# Side-chain swaps in a minibinder against Rv2468c

The target is the uncharacterized protein Rv2468c from Mycobacterium tuberculosis.

Target sequence: MTHRSSRLEVGPVARGDVATIEHAELPPGWVLTTSGRISGVTEPGELSVHYPFPIADLVALDDALTYSSRACQVRFAIYLGDLGRDTAARAREILGKVPTPDNAVLLAVSPNQCAIEVVYGSQVRGRGAESAAPLGVAAASSAFEQGELVDGLISAIRVLSAGIAPG

Starting binder: QKKFSKKDYDRARQVFLDFWREEKKEYPYDLRPIIGQVAENKDGGLYVFVLARDKNDERRRHFFKVA

Here is the predicted structure of the unmutated complex.
């Protein structure tokens, strides 16, 4: 029992992917895992009360990333959060720690710092990423200046996808 | 309502990266993307928010309260 030790009901985690354990303070379909993680299935249109993006926007971003990953055969990812003083160095550090970093493209964004970094692995560089990354940054930056963070990210993803050849 | 340190944000970022690596250990060729977000929530806590698809191609949202 995490913060509500008296409220946890012990039940089997059926097949490991079923959200059947009810907590009085958890939304429907959400569970507290044994690692302290809260997990659930996300549907379009759900309101998000826990972070700056509505759920519908996160779904739109996920769809754009999924399409681009399949089209380019590259692992796409978005990191949103503080990037520290040297945003480029932090973005490369994060990229180095993702799965299959040589075949990945990371969009690292800090809205509070007004920063976006697009970094990519060595296997992606020779496939157009070197030319596409600055264009993706420019597309995102233009939209961010108009207060449209999600549209900017989607535009950047699409520019990157159009510029990166499948390996 | 608390101000979080630089070390709190570094730890939160590491929580996201650790989650990602553990989720992808079994599926190294799975190119499904991920969105990771480190932010303060309305309850005053520091959270890691993750959106990713599971093995059944269903979107999953994960929350980790770091502080």
């Amino acid at each position: 029992m995490t913060h509500r030790s008296s409220r946890l009901e012990v039940g089997p985690v059926a097949r490991g992917d079923v959200a059947t354990i009810e907590h009085a303070e958890l939304p429907p379909g959400w569970v507290l895992t044994t690692s302290g993680r809260i997990s659930g299935v996300t549907e379009p249109g759900e309101l998000s009360v826990h972070y700056p993006f509505p759920i519908a926007d996160l779904v739109a971003l996920d769809d754009a990333l999924t399409y681009s990953s399949r089209a380019c055969q590259v692992r796409f990812a978005i990191y949103l959060g503080d990037l520290g003083r040297d945003t480029a160095a932090r973005a490369r550090e994060i990229l180095g720690k993702v799965p299959t970093p040589d075949n990945a493209v990371l969009l690292a964004v800090s809205p509070n710092q007004c920063a976006i970094e697009v970094v990519y692995g060595s296997q992606v560089r020779g496939r157009g990423a070197e030319s596409a990354a600055p264009l993706g940054v420019a597309a995102a930056s233009s939209a961010f200046e108009q207060g449209e963070l999600v549209d900017g990210l989607i535009s950047a993803i699409r520019v990157l996808s159009a510029g990166i050849a499948p390996g | 309502q608390k101000k979080f340190s630089k070390k709190d944000y570094d730890r939160a970022r590491q929580v996201f990266l650790d989650f990602w690596r553990e989720e992808k250990k079994e599926y190294p060729y799975d190119l499904r993307p991920i969105i990771g977000q480190v932010a303060e929530n309305k309850d005053g806590g520091l959270y890691v928010f993750v959106l990713a698809r599971d093995k059944n191609d269903e979107r999953r949202r994960h929350f980790f309260k770091v502080a």

Every structure and change in binding described here is predicted, not measured.

## Step 1: Y9F, E40M, F49K, R60V

Problem: Is this variant predicted to bind more tightly than the parent, the best design so far?

Solution: No, far more weakly. In the parent, binder Y9 rests against target D82 and binder F49 against target Y51, while positions 40 and 60 make no steady contact. The variant cannot be placed reliably, so contacts do not single out a culprit.

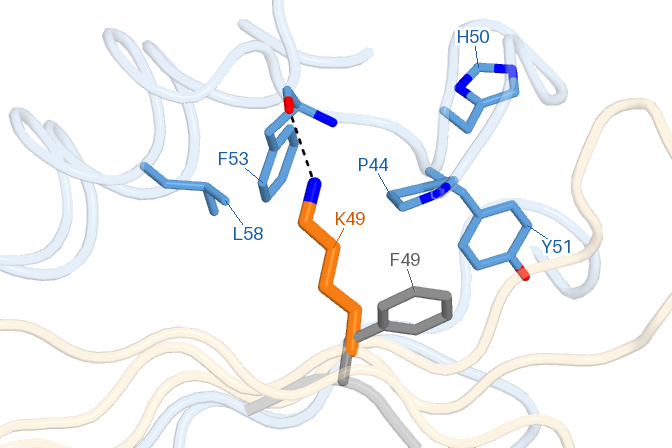
F49K near target H50, Y51 and F53, with the old side chain gray, the new one orange and target residues blue. Dashes in these pictures mark polar contacts in a single prediction; some don't hold up in repeat predictions, and the text doesn't count them.

## Step 2: N41G, F49K, R60V, R61L

Problem: Do these swaps weaken or strengthen the modelled grip?

Solution: They weaken it greatly. Binder F49 and R61 both meet target Y51 beforehand, and R61 also reaches target I55. With no dependable pose afterward, the cause stays open.

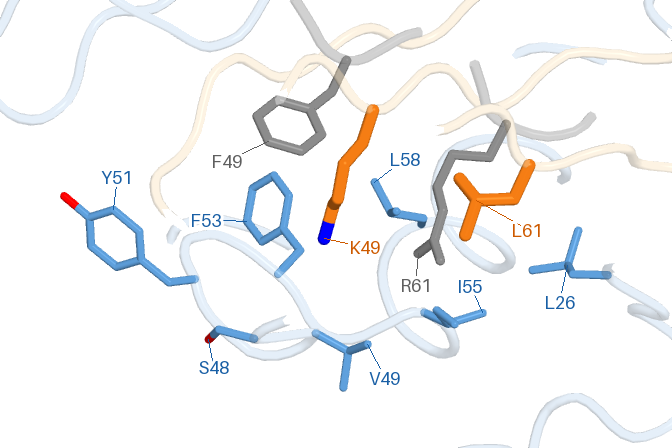
R61L and F49K near target Y51, F53 and I55.

## Step 3: W20I, R32I, V38T, K65T

Problem: Is this variant expected to bind worse than the parent?

Solution: Yes, far worse. Binder W20 originally spans target R75, A77, V98 and P99. Binder V38 lies against target Y79 and pairs its backbone with target L80. Threonine's hydroxyl may suit that spot poorly, but the new pose is too uncertain to tell.

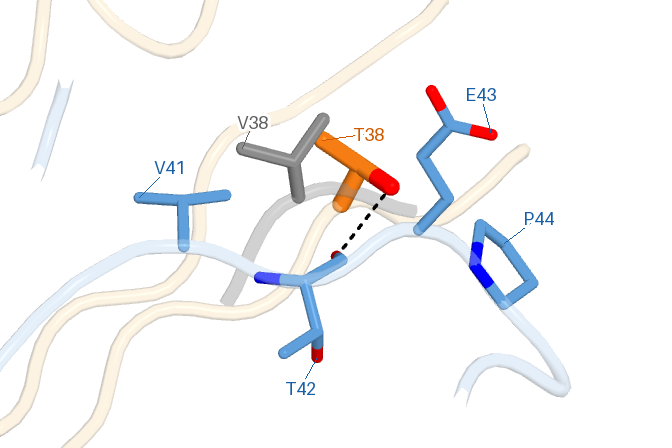
V38T near target V41, T42 and E43, with the parent overlaid on the new pose.

## Step 4: Q37W, R59M, F63Y

Problem: In which direction do these swaps push predicted binding?

Solution: Sharply downward. Binder W37 and Y63 gain hydrogen bonds, to target Y51 and the target V13 backbone respectively. However, neutral M59 loses the arginine's salt bridges to target D62 and D63, and the binder shifts. Losing those charge pairs may outweigh the gains.

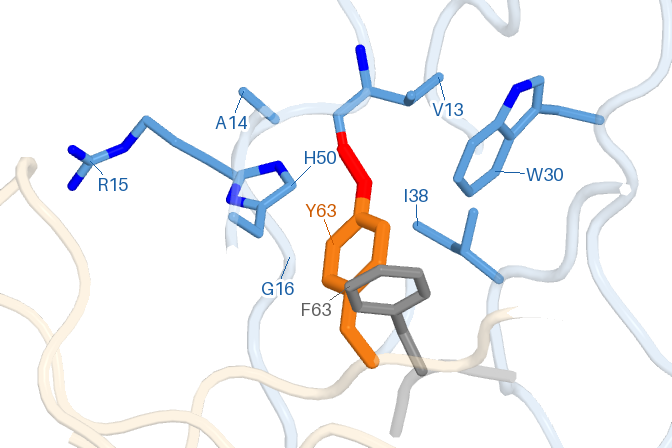
F63Y near target V13, W30, I38 and H50.

## Step 5: R13V, K24R, R61L

Problem: Does this variant bind more tightly than the parent in the prediction?

Solution: Yes, predicted binding is tighter, and this becomes the parent. On the binder's helix, V13 keeps contact with target Y79 and I94 while removing a positive charge beside target R90, plausibly easing repulsion. Binder R24 still faces a like charge in target R75, and binder L61 gives up contact with target Y51 and I55. No swap is tested alone.

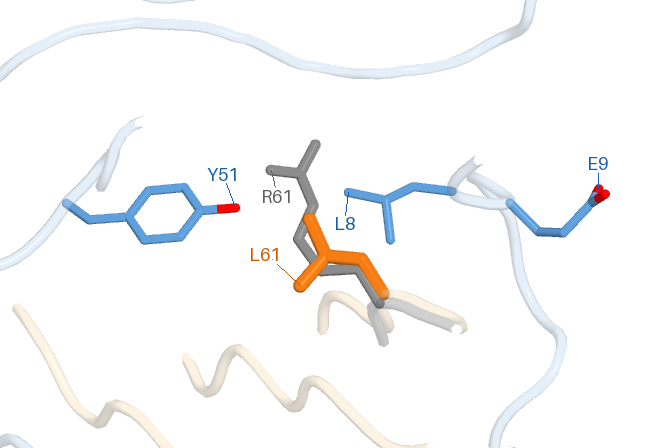
R61L near target L8, E9 and Y51, with the parent overlaid on the new pose.

## Step 6: E22Y, Y47H

Problem: Does this pair loosen or tighten the computed grip?

Solution: It loosens it greatly. Neither position has a steady partner beforehand. Now binder Y22 hydrogen-bonds to the target backbone at R15 and G16, and binder H47 does so at E43. Meanwhile the helix loses contacts with target I94, V98 and P99, apparently a poor trade.

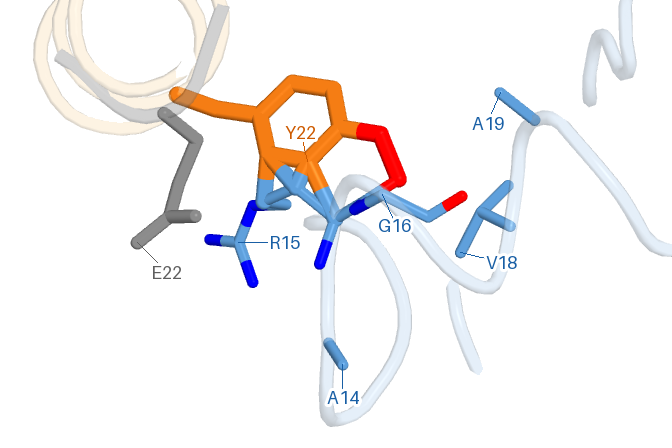
E22Y near target R15 and G16, with the parent overlaid on the new pose.

## Step 7: Q37M, N41K, Y47M, F49I

Problem: Is this variant predicted to be a worse binder?

Solution: No, the two are comparable, and the parent stays. Binder M37 and I49 sit against target P52, K41 reaches target L47, and M47 meets target P12. These gains may be offset by lost hydrogen bonds to target K97 and S69.

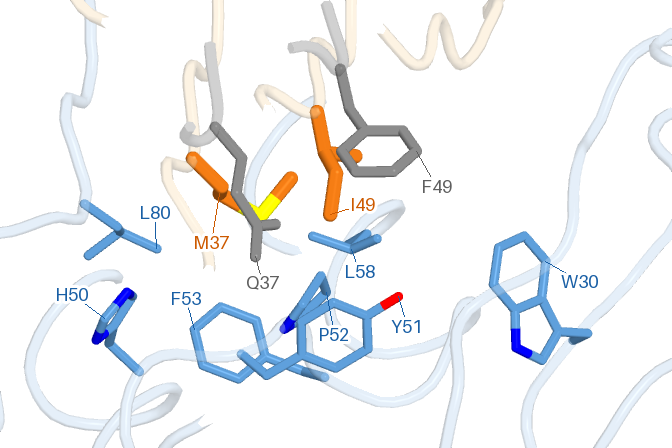
Q37M and F49I near target Y51, P52, L58 and L80.

## Step 8: W20L, F49K

Problem: Which way does this pair move modelled binding?

Solution: Upward, and both swaps carry forward. The smaller binder L20 leaves target A77 and P99 to lie against K97 and V98, while binder F16 gains target I94. Binder K49 keeps contact with target Y51 and adds a hydrogen bond to the target H50 backbone. Lysine can pack with its carbon chain and bond with its tip, which may help. F49K also appears in two losing variants, so its effect may depend on the accompanying swaps.

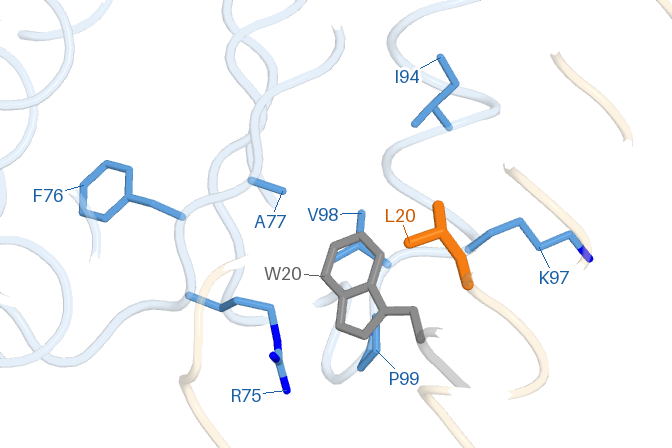
W20L near target A77, K97, V98 and P99.

## Step 9: R32S, F63L

Problem: Is tighter binding expected from this variant?

Solution: No, it is predicted to be weaker. Binder S32 keeps the backbone hydrogen bond to target R75 and adds another, while binder L63 trades target S48 and H50 for I21. The cost may lie in the shifted pose, where binder L20 loses target V98 and binder P33 loses target T66.

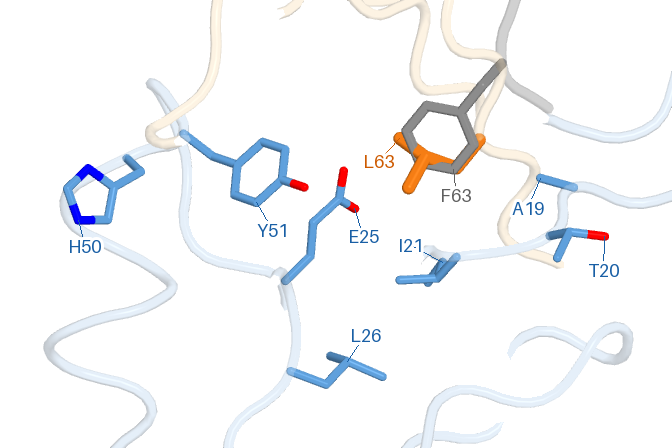
F63L near target I21, H50 and Y51.

## Step 10: Y29T, I35L, K49W

Problem: Do these swaps weaken or strengthen the predicted hold?

Solution: Neither, so the parent stays. Binder position 29 only grazes target T100 either way. Binder L35 retains target L61 and I78 but loses D62 and L65. Binder W49 exchanges the hydrogen bond to target H50 for nonpolar contact with target L47, F53 and L58, perhaps an even trade.

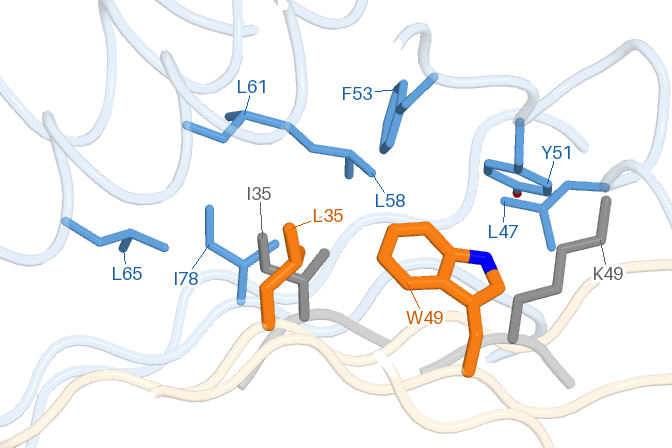
I35L and K49W near target F53, L58, L61 and I78.

## Step 11: R32Q, P33W, F63T

Problem: Is computed binding worse than the parent's?

Solution: Yes, much worse. Binder Q32 preserves the backbone bond to target R75, and T63 moves to target I21 and I38. Binder W33 keeps target L65 and adds hydrogen bonds to target D62 and T66, yet the helix loses contacts with target I94 and V98. Replacing rigid proline may reshape the loop that positions the helix.

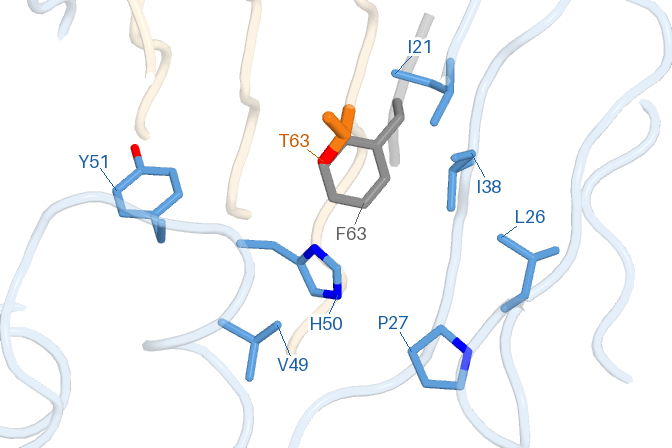
F63T near target I21, I38 and H50.

## Step 12: L20D, R24S

Problem: Where does this pair push predicted binding?

Solution: Nowhere much, and the parent stays. Binder D20 exchanges packing against target K97 and V98 for a salt bridge with target R75. Binder S24 keeps target P99 but loses P101 and a hydrogen bond to target G96. The new charge pair may compensate for the losses.

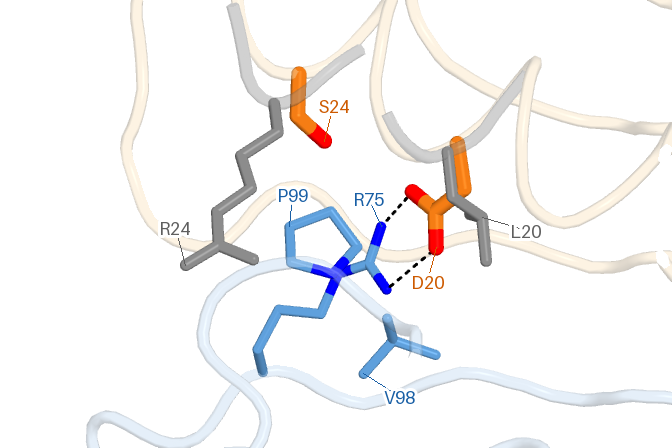
L20D and R24S near target R75, V98 and P99, with the parent overlaid on the new pose.

## Step 13: D10E, E40M, N41G, F63T

Problem: Is this variant modelled as binding more tightly than the parent?

Solution: Yes, and it becomes the parent. Binder M40 packs against target Y51 and pairs backbones with target H50, where glutamate had no steady contact. Binder E10 keeps the salt bridge to target R90 despite nearing target D82, while binder G41 and T63 let go of target H50. Binder residues 37 to 39 also gain contacts, so a better-seated first strand is a plausible cause, though no one swap can take the credit.

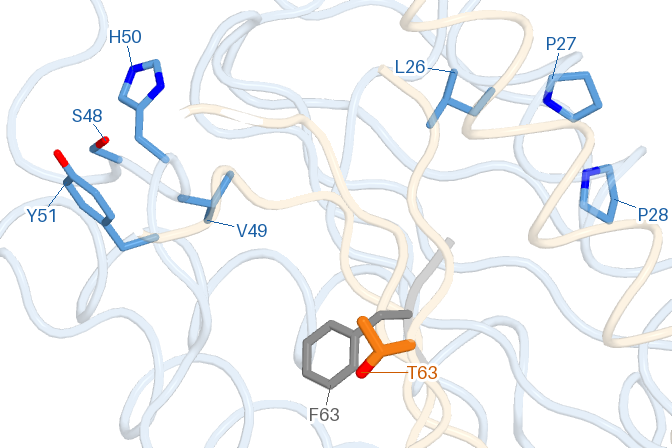
F63T near target S48, V49 and H50.

## Step 14: L20W, D30Y, P33K, A39N

Problem: Do these swaps loosen or tighten the expected grip?

Solution: They loosen it severely. All four sites touch the target in the parent: L20 at target K97 and V98, D30 at target R75, P33 at target L65, and A39 at target Y51 and P52. No trustworthy pose emerges to show which change matters.

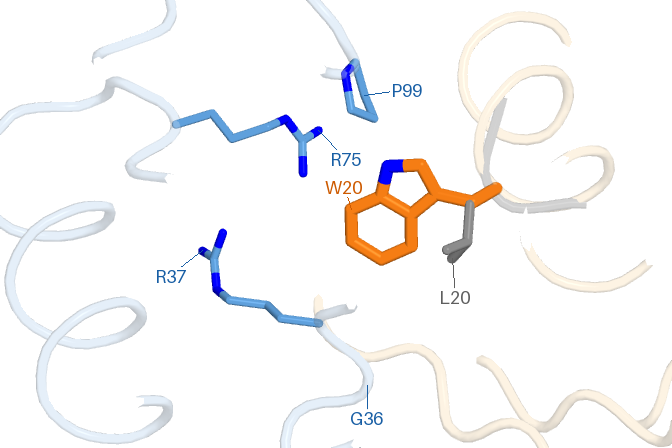
L20W near target R37, R75 and P99, with the parent overlaid on the new pose.

## Step 15: P33L, L61R

Problem: Is this variant predicted to bind worse than the parent?

Solution: Yes, far worse, and its placement is uncertain. In the parent, binder P33 rests on target L65, while binder L61 only brushes target I55 and L58. Losing proline again accompanies a large drop, suggesting that loop shape matters, but the restored arginine may contribute.

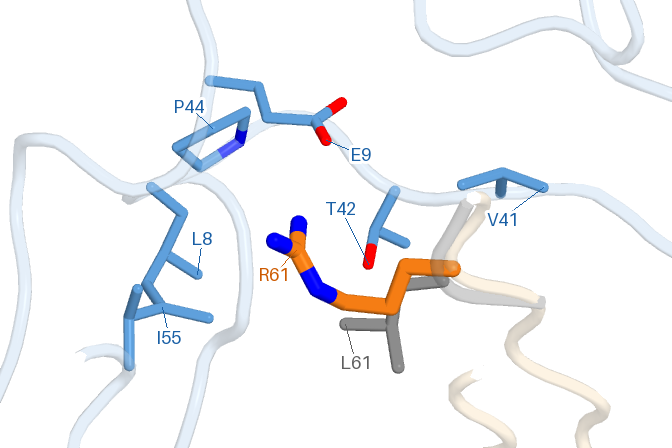
Binder L61R near target E9, P44 and I55, with the parent overlaid on the new pose.

## The overall best design

The step 13 variant ranks highest, with a confidently modelled interface and far better predicted binding than the start. It carries D10E, R13V, W20L, K24R, E40M, N41G, F49K, R61L and F63T.

Final binder: QKKFSKKDYERAVQVFLDFLREERKEYPYDLRPIIGQVAMGKDGGLYVKVLARDKNDERRLHTFKVA

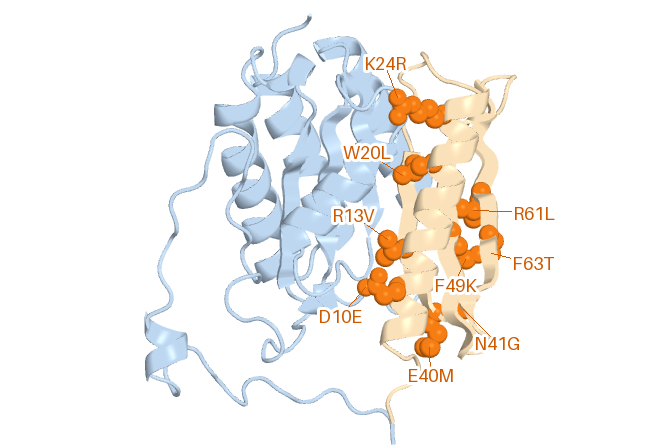
The final complex, with the target pale blue, the binder pale orange and side chains that differ from the start as orange spheres.

## What this target wants

Because swaps come in groups, these preferences are inferences. The predictions favor a binder strand whose backbone pairs with target I78 and L80 through positions 34, 36 and 38, and with target H50 through position 40. Mostly nonpolar side chains suit it, including isoleucine or leucine at 35 and methionine at 40.

On the binder's helix, they favor an acid at 10 for target R90, a small uncharged residue at 13, and hydrophobic residues at 16 and 17 against target Y79, I94 and K97. Leucine suits position 20, although aspartate does comparably alongside R24S. Elsewhere they favor keeping binder P33 in the loop and binder R53 and R59 facing the target's acidic D62 and D63 patch. Binder position 49 tolerates varied side chains.

The predictions argue against replacing binder P33, removing the charge at binder 59, placing a positive charge beside target R90, or gaining peripheral contacts at the expense of the helix's packing.